# Mutational analysis of a nanobody designed against Mmwyl1_2395

The surface covered by the nanobody lay along a helix of the UPF0102 protein Mmwyl1_2395 from Marinomonas. It extended over the following loop and strand, and took in the edge of a loop from earlier in the chain. Basic and amide side chains were interspersed there with alanines and larger hydrophobic residues.

Target sequence: MRPVTSFLNRKKAPKNNGDKAEQAAEAFLRKQGLRFVERNFFCRIGEIDLIFLDQNTYVFVEVRFRANNTHGNAAESLGQSKLKKVRNSAALWLQKNNKVNNSSRFDAILFDEKIDSQHLTWLKAVF

Starting nanobody (VHH): QVQLQESGGGLVQPGGSLRLSCAASGTIVEDFPMGWYRQAPGKERELVASIFIDGRTKYAESVEGRFTISRDNVKNTLYLQMNSLKPEDTAMYYCRDILANSWGQGTQVTVSS

Co-folded model of the target and the binder:
Amino acid sequence: MRPVTSFLNRKKAPKNNGDKAEQAAEAFLRKQGLRFVERNFFCRIGEIDLIFLDQNTYVFVEVRFRANNTHGNAAESLGQSKLKKVRNSAALWLQKNNKVNNSSRFDAILFDEKIDSQHLTWLKAVF
Amino acid sequence: QVQLQESGGGLVQPGGSLRLSCAASGTIVEDFPMGWYRQAPGKERELVASIFIDGRTKYAESVEGRFTISRDNVKNTLYLQMNSLKPEDTAMYYCRDILANSWGQGTQVTVSS
């Protein structure tokens, strides 16, 4: 019998749509030849969903999923406040990892309606 | 596109002070995590001071207590106040959006008696 306390110690469900979208985005980017570095970097000033390396460029990736939305697509949901938090978090990550001399860029992986490759949009250097 | 122009360097005696300026165009310094880097001859560039979008600052151990990074959002300008200068502070100084992919010309600081 599996202990209930081990299940209850989790802060987030591993199979919610956000986690599924991040897993699918990571798998996609690996197939595109980017080197995985880290997922779910959290700090006081924000968070970064995925971090990859494309040759000498660190790629900070925001992953968004929108199941059904009549008010626009997933790309239109990226707000200025979120972008500022991602920029701050990326700068902190670069400092903590002694990578402040490397190039960097920000990509978005957007899933509209379903979390699969047919509904995936990869926006390079969007912010 | 983005242009950053450093100024304020020069020759100064040990213990002296300088204020470096970084005039920005094509970007808004308040909206990006900005930093001052330096590069001494034969050494890798190092980040010596940073200011985050929320105004928090961080400093390299070698300059903490002596250097102060700040910005003037009206003038869209980043500053580095350097006090108690030492010969080891001699370097070319660069301002940069920490996330950028290019470098400016820099401004030379030379600390010598």

Residues were numbered sequentially along each chain, without an antibody numbering scheme. All structures and binding changes described here came from computational modelling, and none was measured.

On the target, the helix presented K84, R87, N88, A90, A91, L92, L94 and Q95. The loop from N98 to N102 led into a strand bearing S103, S104 and F106, while the earlier loop supplied R44 and I45. The nanobody's CDR1 and CDR2 lay mainly against the helix, its CDR3 spanned helix and strand, and its framework met the target around Q95, V100 and N101. Each mutant was built on and compared with the best design so far, termed the reference, which was initially the starting nanobody.

## 1. F52L

After F52L in CDR2, the binder showed a predicted gain in affinity over the reference. The phenylalanine had rested against target I45, N88, A91 and L92, whereas leucine retained only N88 and L92. In CDR3, binder N101 gained a hydrogen bond to target S103, and binder L99 lost contact with target A91. Since the smaller residue touched less of the target, the benefit may have come from an easier fit against the helix. The mutant became the reference.

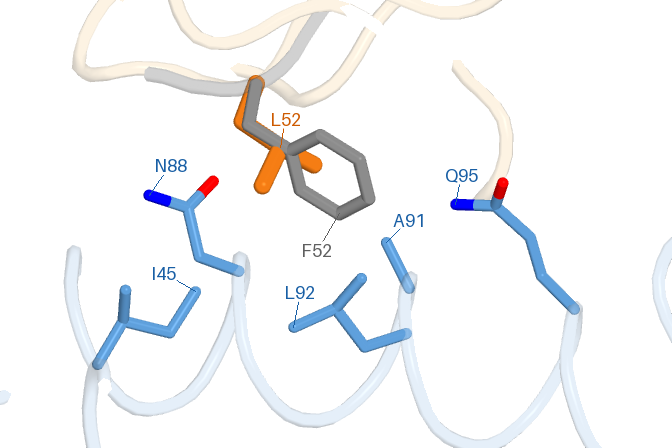
F52L beside target I45, N88, A91, L92 and Q95, with the old side chain in gray, the new one in orange and target residues in blue. Here and below, any dashes link polar atoms that lie close in one sampled model; the discussion ignores those that don't recur across predictions.

## 2. L99P

Once L99P was introduced into CDR3, the nanobody became a much weaker binder in the prediction. The leucine had nestled among target R87, A90 and F106, where helix met strand, and the mutant could not be placed with confidence. Proline has less reach, lacks a backbone amide hydrogen and restricts loop shape, any of which could have disrupted this site. L99 was retained.

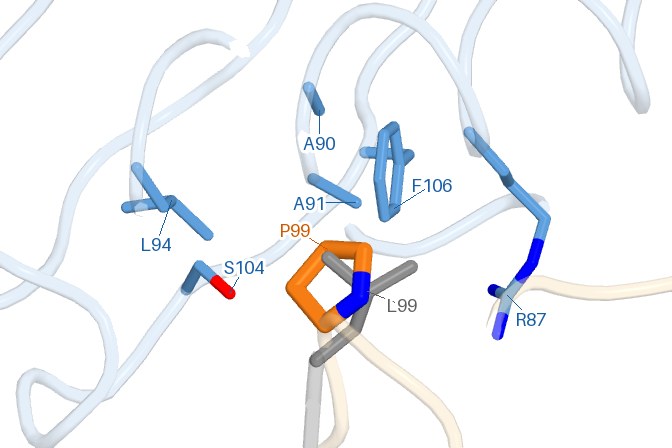
L99P with target R87, A90, A91, L94, S104 and F106.

## 3. D31S/R56Y/A100N

The modelled interface after D31S/R56Y/A100N was plausibly more stable. In CDR1, D31 had formed a salt bridge with target K84 and a backbone hydrogen bond to target R87, while serine only grazed R87. In CDR2, R56 had placed a positive charge near target R44, and tyrosine instead lay against that arginine. Position 100 in CDR3 remained peripheral, just reaching target S103.

Elsewhere, binder R96 gained a hydrogen bond to the backbone of target K99 and contact with target V100, and binder I98 reached target L94. Binder P33 left target R87, and the framework's Y37 and R45 lost hydrogen bonds to the target loop. Relief of charge repulsion was a reasonable explanation, although this mutant could not separate the mutations. All three were carried into the new reference.

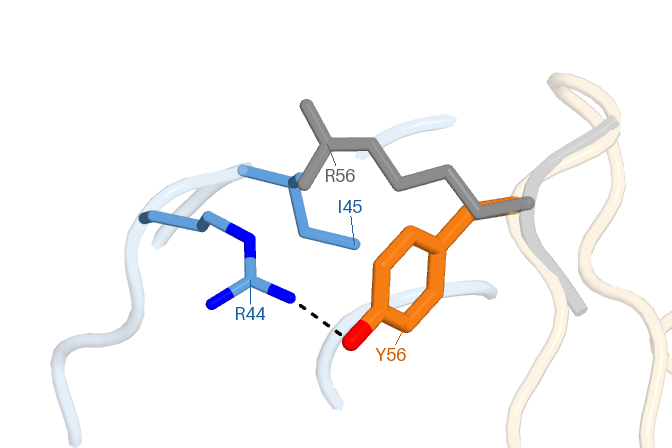
R56Y beside target R44 and I45.

## 4. Y56V/I98W/N101Y

Due to Y56V/I98W/N101Y, the predicted interaction was severely undermined, and no reliable binding mode emerged. In the reference, binder Y56 had touched target R44, while I98 and N101 of CDR3 had touched target A91 and L94, and target N102, respectively. Removing a ring from CDR2 or crowding CDR3 with large aromatics could each have been responsible. The reference was unchanged.

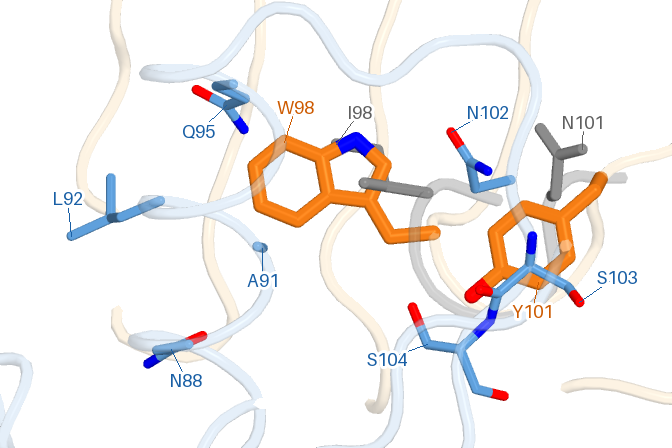
I98W and N101Y, laid onto the earlier design's pose, near target A91, L92, Q95, N102, S103 and S104.

## 5. Y56G

Following Y56G, the complex was predicted to be less stable. Glycine made no persistent contact with the target, so the tyrosine's contact with target R44 disappeared. A new hydrogen bond from binder R96 to the backbone of target N102 apparently did not compensate. The result suggested that the ring contributed something of its own, and Y56 was kept.

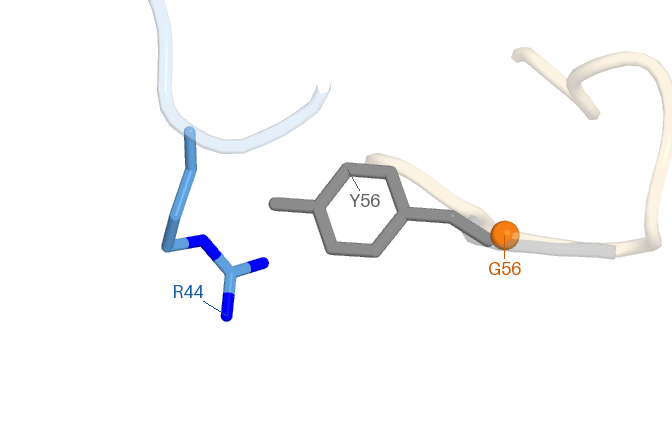
Y56G beside target R44.

## 6. S50T

Computed binding deteriorated after S50T in CDR2. Threonine preserved the serine's hydrogen bond to target Q95 and added close contact with that residue. However, binder R96 lost its hold on target K99 and V100, and binder I98 left target L94, while the earlier contacts of binder P33, Y37 and R45 returned. The extra methyl group may have nudged the nanobody into a less favorable seating. Serine remained in the reference.

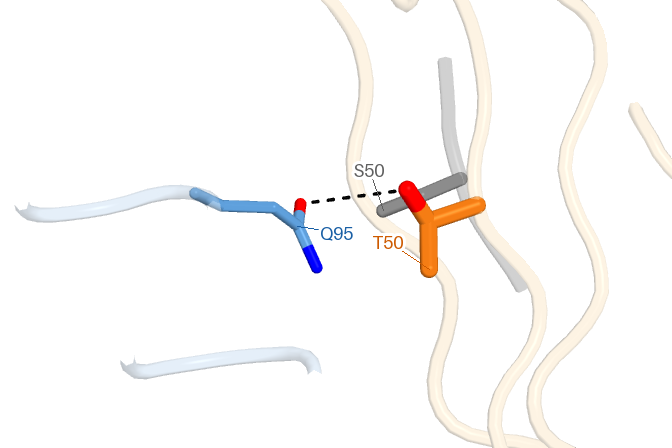
S50T beside target Q95.

## 7. Y56R

After Y56R, the binder showed a large predicted loss in affinity. The tyrosine had lain against target R44, and restoring the original arginine left the complex without a dependable pose. Repulsion between arginines was a likely contributor, though the starting nanobody had accommodated R56. This reversal isolated one mutation of mutant 3 and supported R56Y as a source of that gain. Tyrosine was retained.

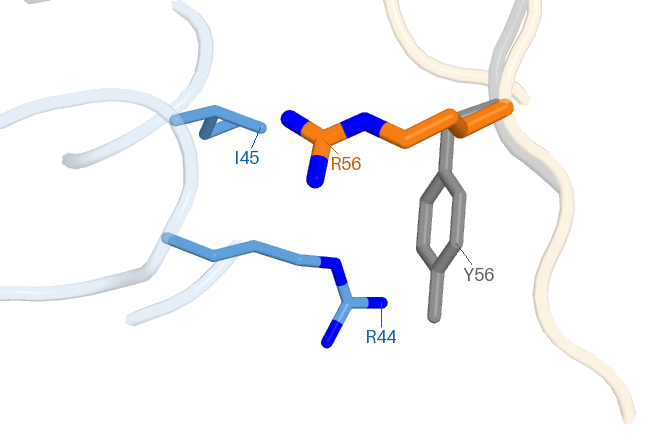
Y56R, laid onto the earlier design's pose, near target R44 and I45.

## 8. Y56F

Once Y56F was introduced, the nanobody was predicted to be neither a tighter nor a weaker binder. Phenylalanine met target R44 as tyrosine had, so the hydroxyl appeared dispensable. An aromatic face can associate favorably with both the charged head and the aliphatic stem of arginine, which would suit either residue. The reference kept Y56.

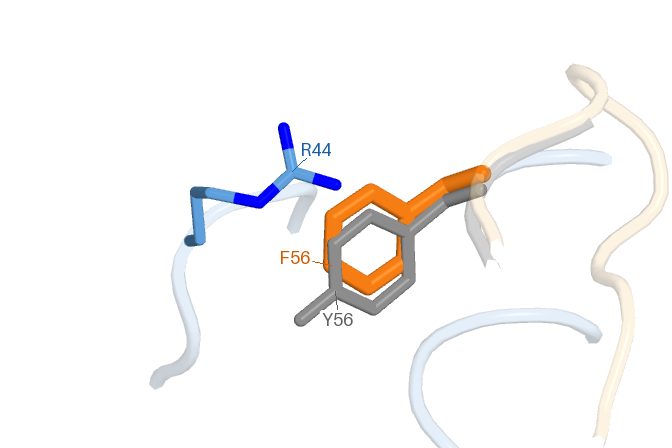
Y56F beside target R44.

## 9. I53V

The modelled interface after I53V in CDR2 was plausibly as stable as before. Valine kept the contacts with target K84 and N88, including the backbone hydrogen bond to N88, but no longer reached target R87. Binder S31 and P33 engaged R87 instead, and binder L99 lost some contact with target S104. The preserved hydrogen bond may have mattered more than side-chain length. The mutation was not adopted.

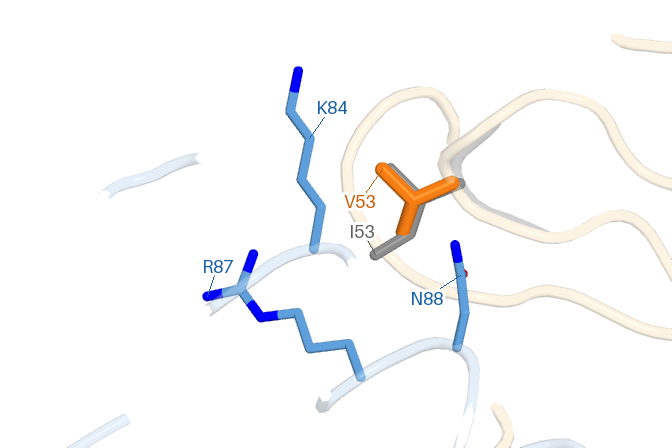
I53V with target K84, R87 and N88.

## 10. D54N

Due to D54N in CDR2, the interaction was strongly undermined in the model, which found no convincing arrangement for the pair. The aspartate had only brushed target I45 and N88, so direct contacts did not explain the loss. Its charge might have complemented this basic region of the target, or its carboxylate might have supported the CDR2 turn. D54 stayed in place.

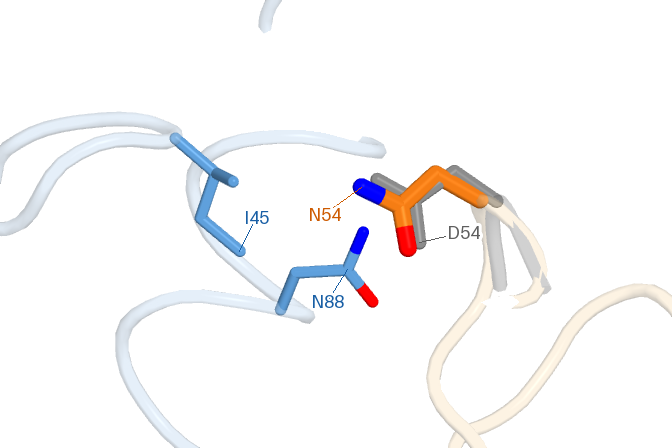
D54N, laid onto the earlier design's pose, near target I45 and N88.

## 11. I98Y

Following I98Y, the computed complex was less stable. Isoleucine had covered target A91 and L94, whereas tyrosine kept A91 and turned to target Q95, forming a hydrogen bond with it. Binder W103 gained a hydrogen bond to the backbone of target V100, but binder Y37 and R96 lost contact with that valine, and binder L99 left target A91. The ring seemed to fit poorly, gaining polar bonds at the expense of hydrophobic contact. I98 was retained.

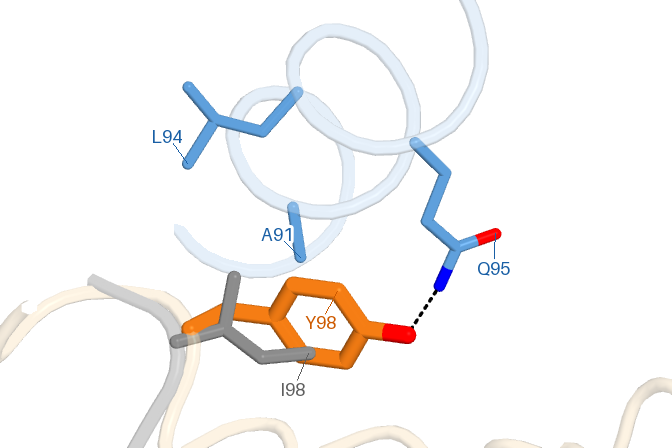
I98Y with target A91, L94 and Q95.

## 12. D54G/Y56S/N100L

Predicted binding deteriorated sharply after D54G/Y56S/N100L, and the nanobody's position became uncertain. Of the binder residues replaced, Y56 had made substantial contact with target R44, while D54 had skimmed target I45 and N88, and N100 had skimmed target S103. Earlier mutants made both CDR2 mutations suspect, but this combination could not apportion the loss. None was carried forward.

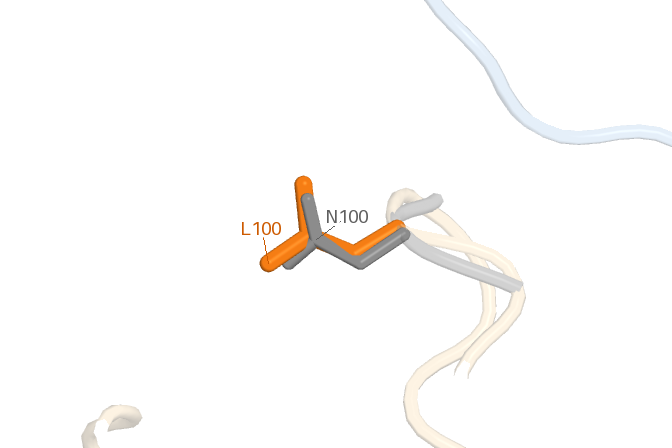
N100L, laid onto the earlier design's pose, with no target residue close enough to be drawn.

## 13. P33V/I98L/L99E

After P33V/I98L/L99E, the expected affinity fell far below that of the reference, with no trustworthy model of the complex. P33 in CDR1 had touched target A91, and binder I98 had covered target A91 and L94. Binder L99 had sat among target R87, A90, A91, S104 and F106, its backbone hydrogen-bonded to S104. A carboxylate would probably be costly in this largely nonpolar site despite the nearby arginine, although the other mutations could also have contributed. The reference stood.

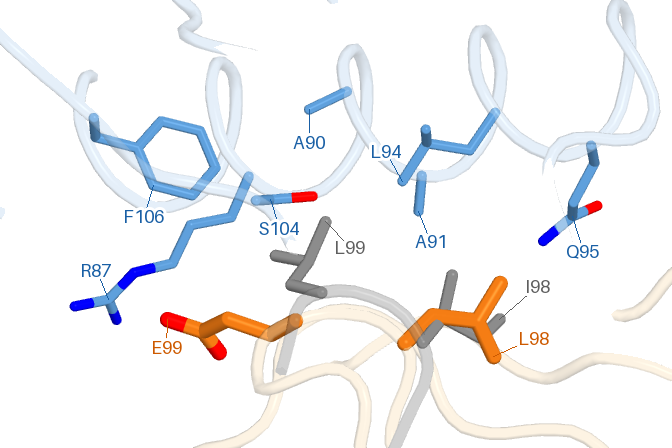
L99E and I98L, laid onto the earlier design's pose, with target R87, A90, A91, L94, Q95, S104 and F106.

## 14. Y56S

Once Y56S was introduced alone, the nanobody became a far weaker predicted binder and could not be positioned reliably. Serine offered no ring to replace the tyrosine's contact with target R44. This mutation was thus sufficient for a loss like that of mutant 12, leaving the effects of D54G and N100L unresolved. The contacts did not reveal why serine fared worse than glycine. Y56 was kept.

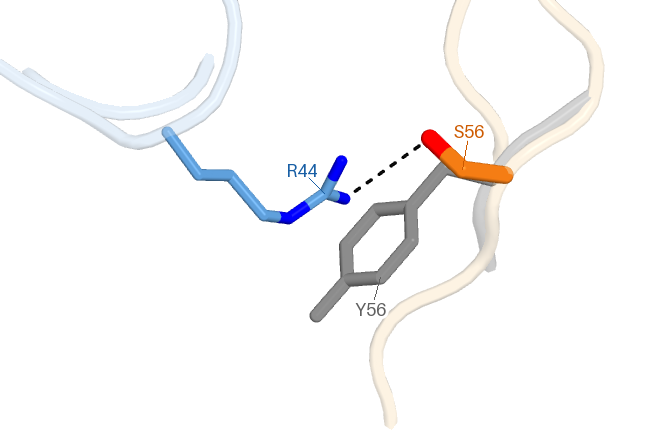
Y56S beside target R44.

## 15. I98F

The modelled interface after I98F was plausibly much less stable, and no well-defined pose was obtained. Together with I98Y, this suggested that the site over target A91 and L94 suited the compact isoleucine better than a rigid ring. Tyrosine's hydrogen bond to target Q95, unavailable to phenylalanine, might have accounted for its milder penalty. Isoleucine remained.

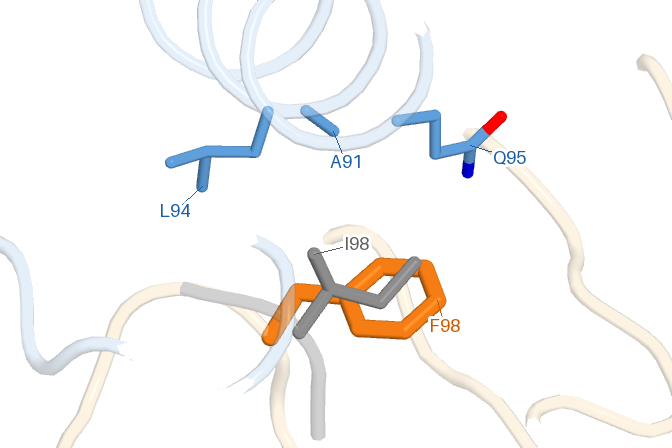
I98F with target A91, L94 and Q95.

## 16. F32D

Due to F32D in CDR1, the predicted interaction was reinforced. Phenylalanine had leaned against target R87, and aspartate formed a salt bridge with the same residue, with no other contacts changing. This arginine therefore appeared better served by an opposite charge than by an aromatic neighbor. The mutant became the reference.

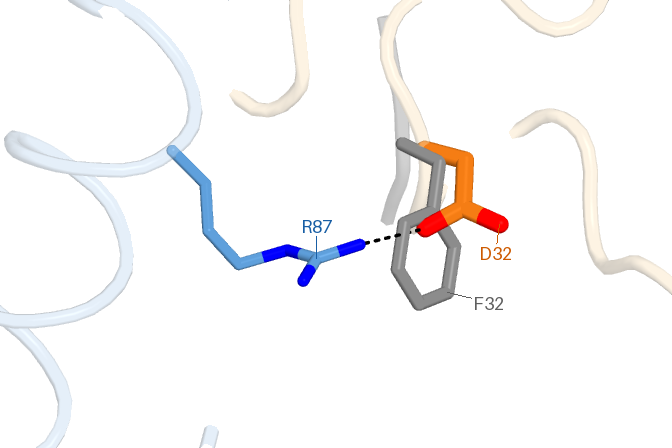
F32D beside target R87.

## 17. L52I

Following L52I, the complex was predicted to be far less stable. Leucine had touched target N88 and L92, whereas isoleucine kept N88 and exchanged L92 for A91 and Q95. Binder I53 gained contact with target I45 but lost its backbone hydrogen bond to target N88. Binder R96 lost its close contact with target V100, and its hydrogen bond moved from the backbone of target K99 to that of V100. Branching next to the backbone, which both leucine and phenylalanine lack, may have displaced CDR2. L52 was retained.

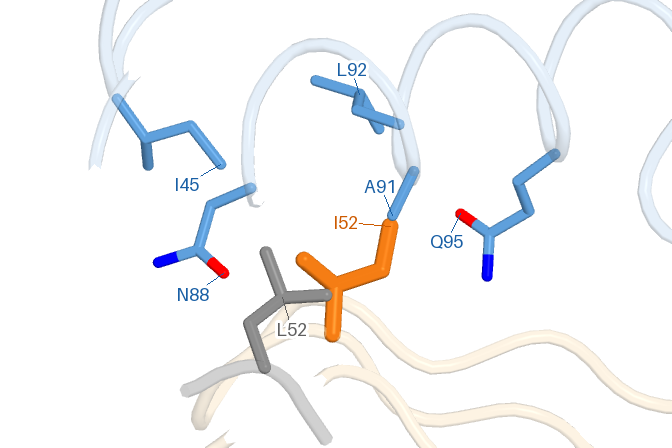
L52I with target I45, N88, A91, L92 and Q95.

## 18. D32N/L52A/L99I

Computed binding deteriorated greatly after D32N/L52A/L99I, leaving the binding mode unresolved. The mutations removed the charge paired with target R87, shortened the side chain facing target N88 and L92, and reshaped the residue lodged between target A90 and F106. Each was a credible cause, and none could be singled out. The reference was unchanged.

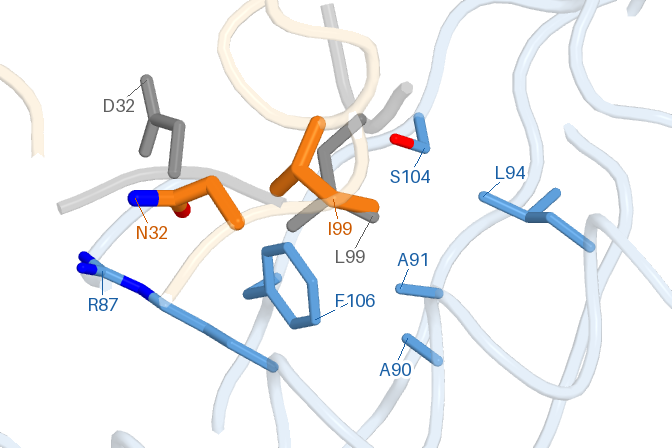
L99I and D32N with target R87, A90, A91, L94, S104 and F106.

## 19. Y56R

After Y56R, now in the background containing D32, the binder showed a large predicted loss in affinity. The tyrosine in this reference only lightly touched target R44 and L92, and the arginine merely grazed target I45. Such slight contacts did not account for the size of the loss, though unfavorable electrostatics near target R44 would agree with mutant 7. Y56 was retained.

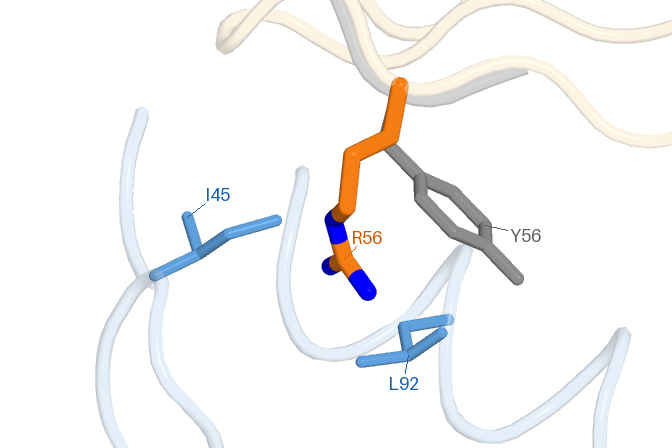
Y56R, with the old binder laid onto the new pose, near target I45 and L92.

## The final design and the preferences of the target

The best design overall was mutant 16, which carried D31S/F32D/F52L/R56Y/A100N. It was predicted to bind far better than the starting nanobody, and its interface was modelled with confidence.

Final sequence: QVQLQESGGGLVQPGGSLRLSCAASGTIVESDPMGWYRQAPGKERELVASILIDGYTKYAESVEGRFTISRDNVKNTLYLQMNSLKPEDTAMYYCRDILNNSWGQGTQVTVSS

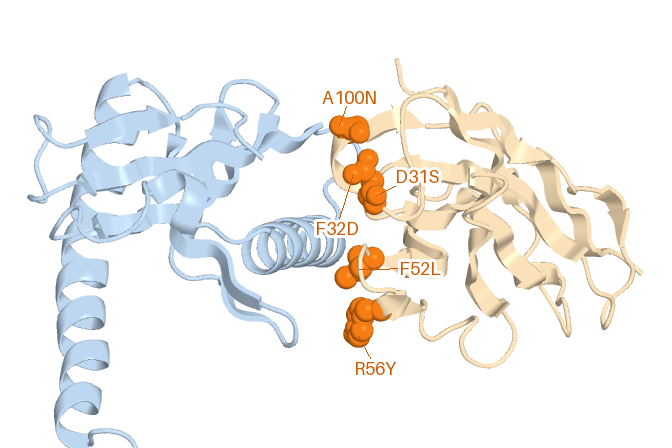
The whole final complex, with the target in pale blue, the binder in pale orange and side chains that differ from the start as orange spheres.

The predictions favored an aliphatic core against the target helix and strand. Binder L99 occupied the site bordered by target A90, A91 and F106 and hydrogen-bonded through its backbone to target S104, while binder I98 covered target A91 and L94. Leucine was preferred at binder position 52, against target N88 and L92. Either isoleucine or valine served at binder position 53, whose backbone bonded to target N88.

Around this core, the predictions favored aspartate at binder position 32 to pair with target R87, serine at 50 for target Q95, and tyrosine or phenylalanine at 56 near target R44. They also supported keeping binder D54, despite its sparse contacts. Binder Y37, R96 and W103 enclosed target V100, but were never varied.

The substitutions to avoid in the binder, according to the models, were proline at 99, aromatic rings at 98, isoleucine at 52, threonine at 50, asparagine at 54, and arginine or very small residues at 56. Overall, the predictions favored side chains of the appropriate shape and charge over those that simply added contacts.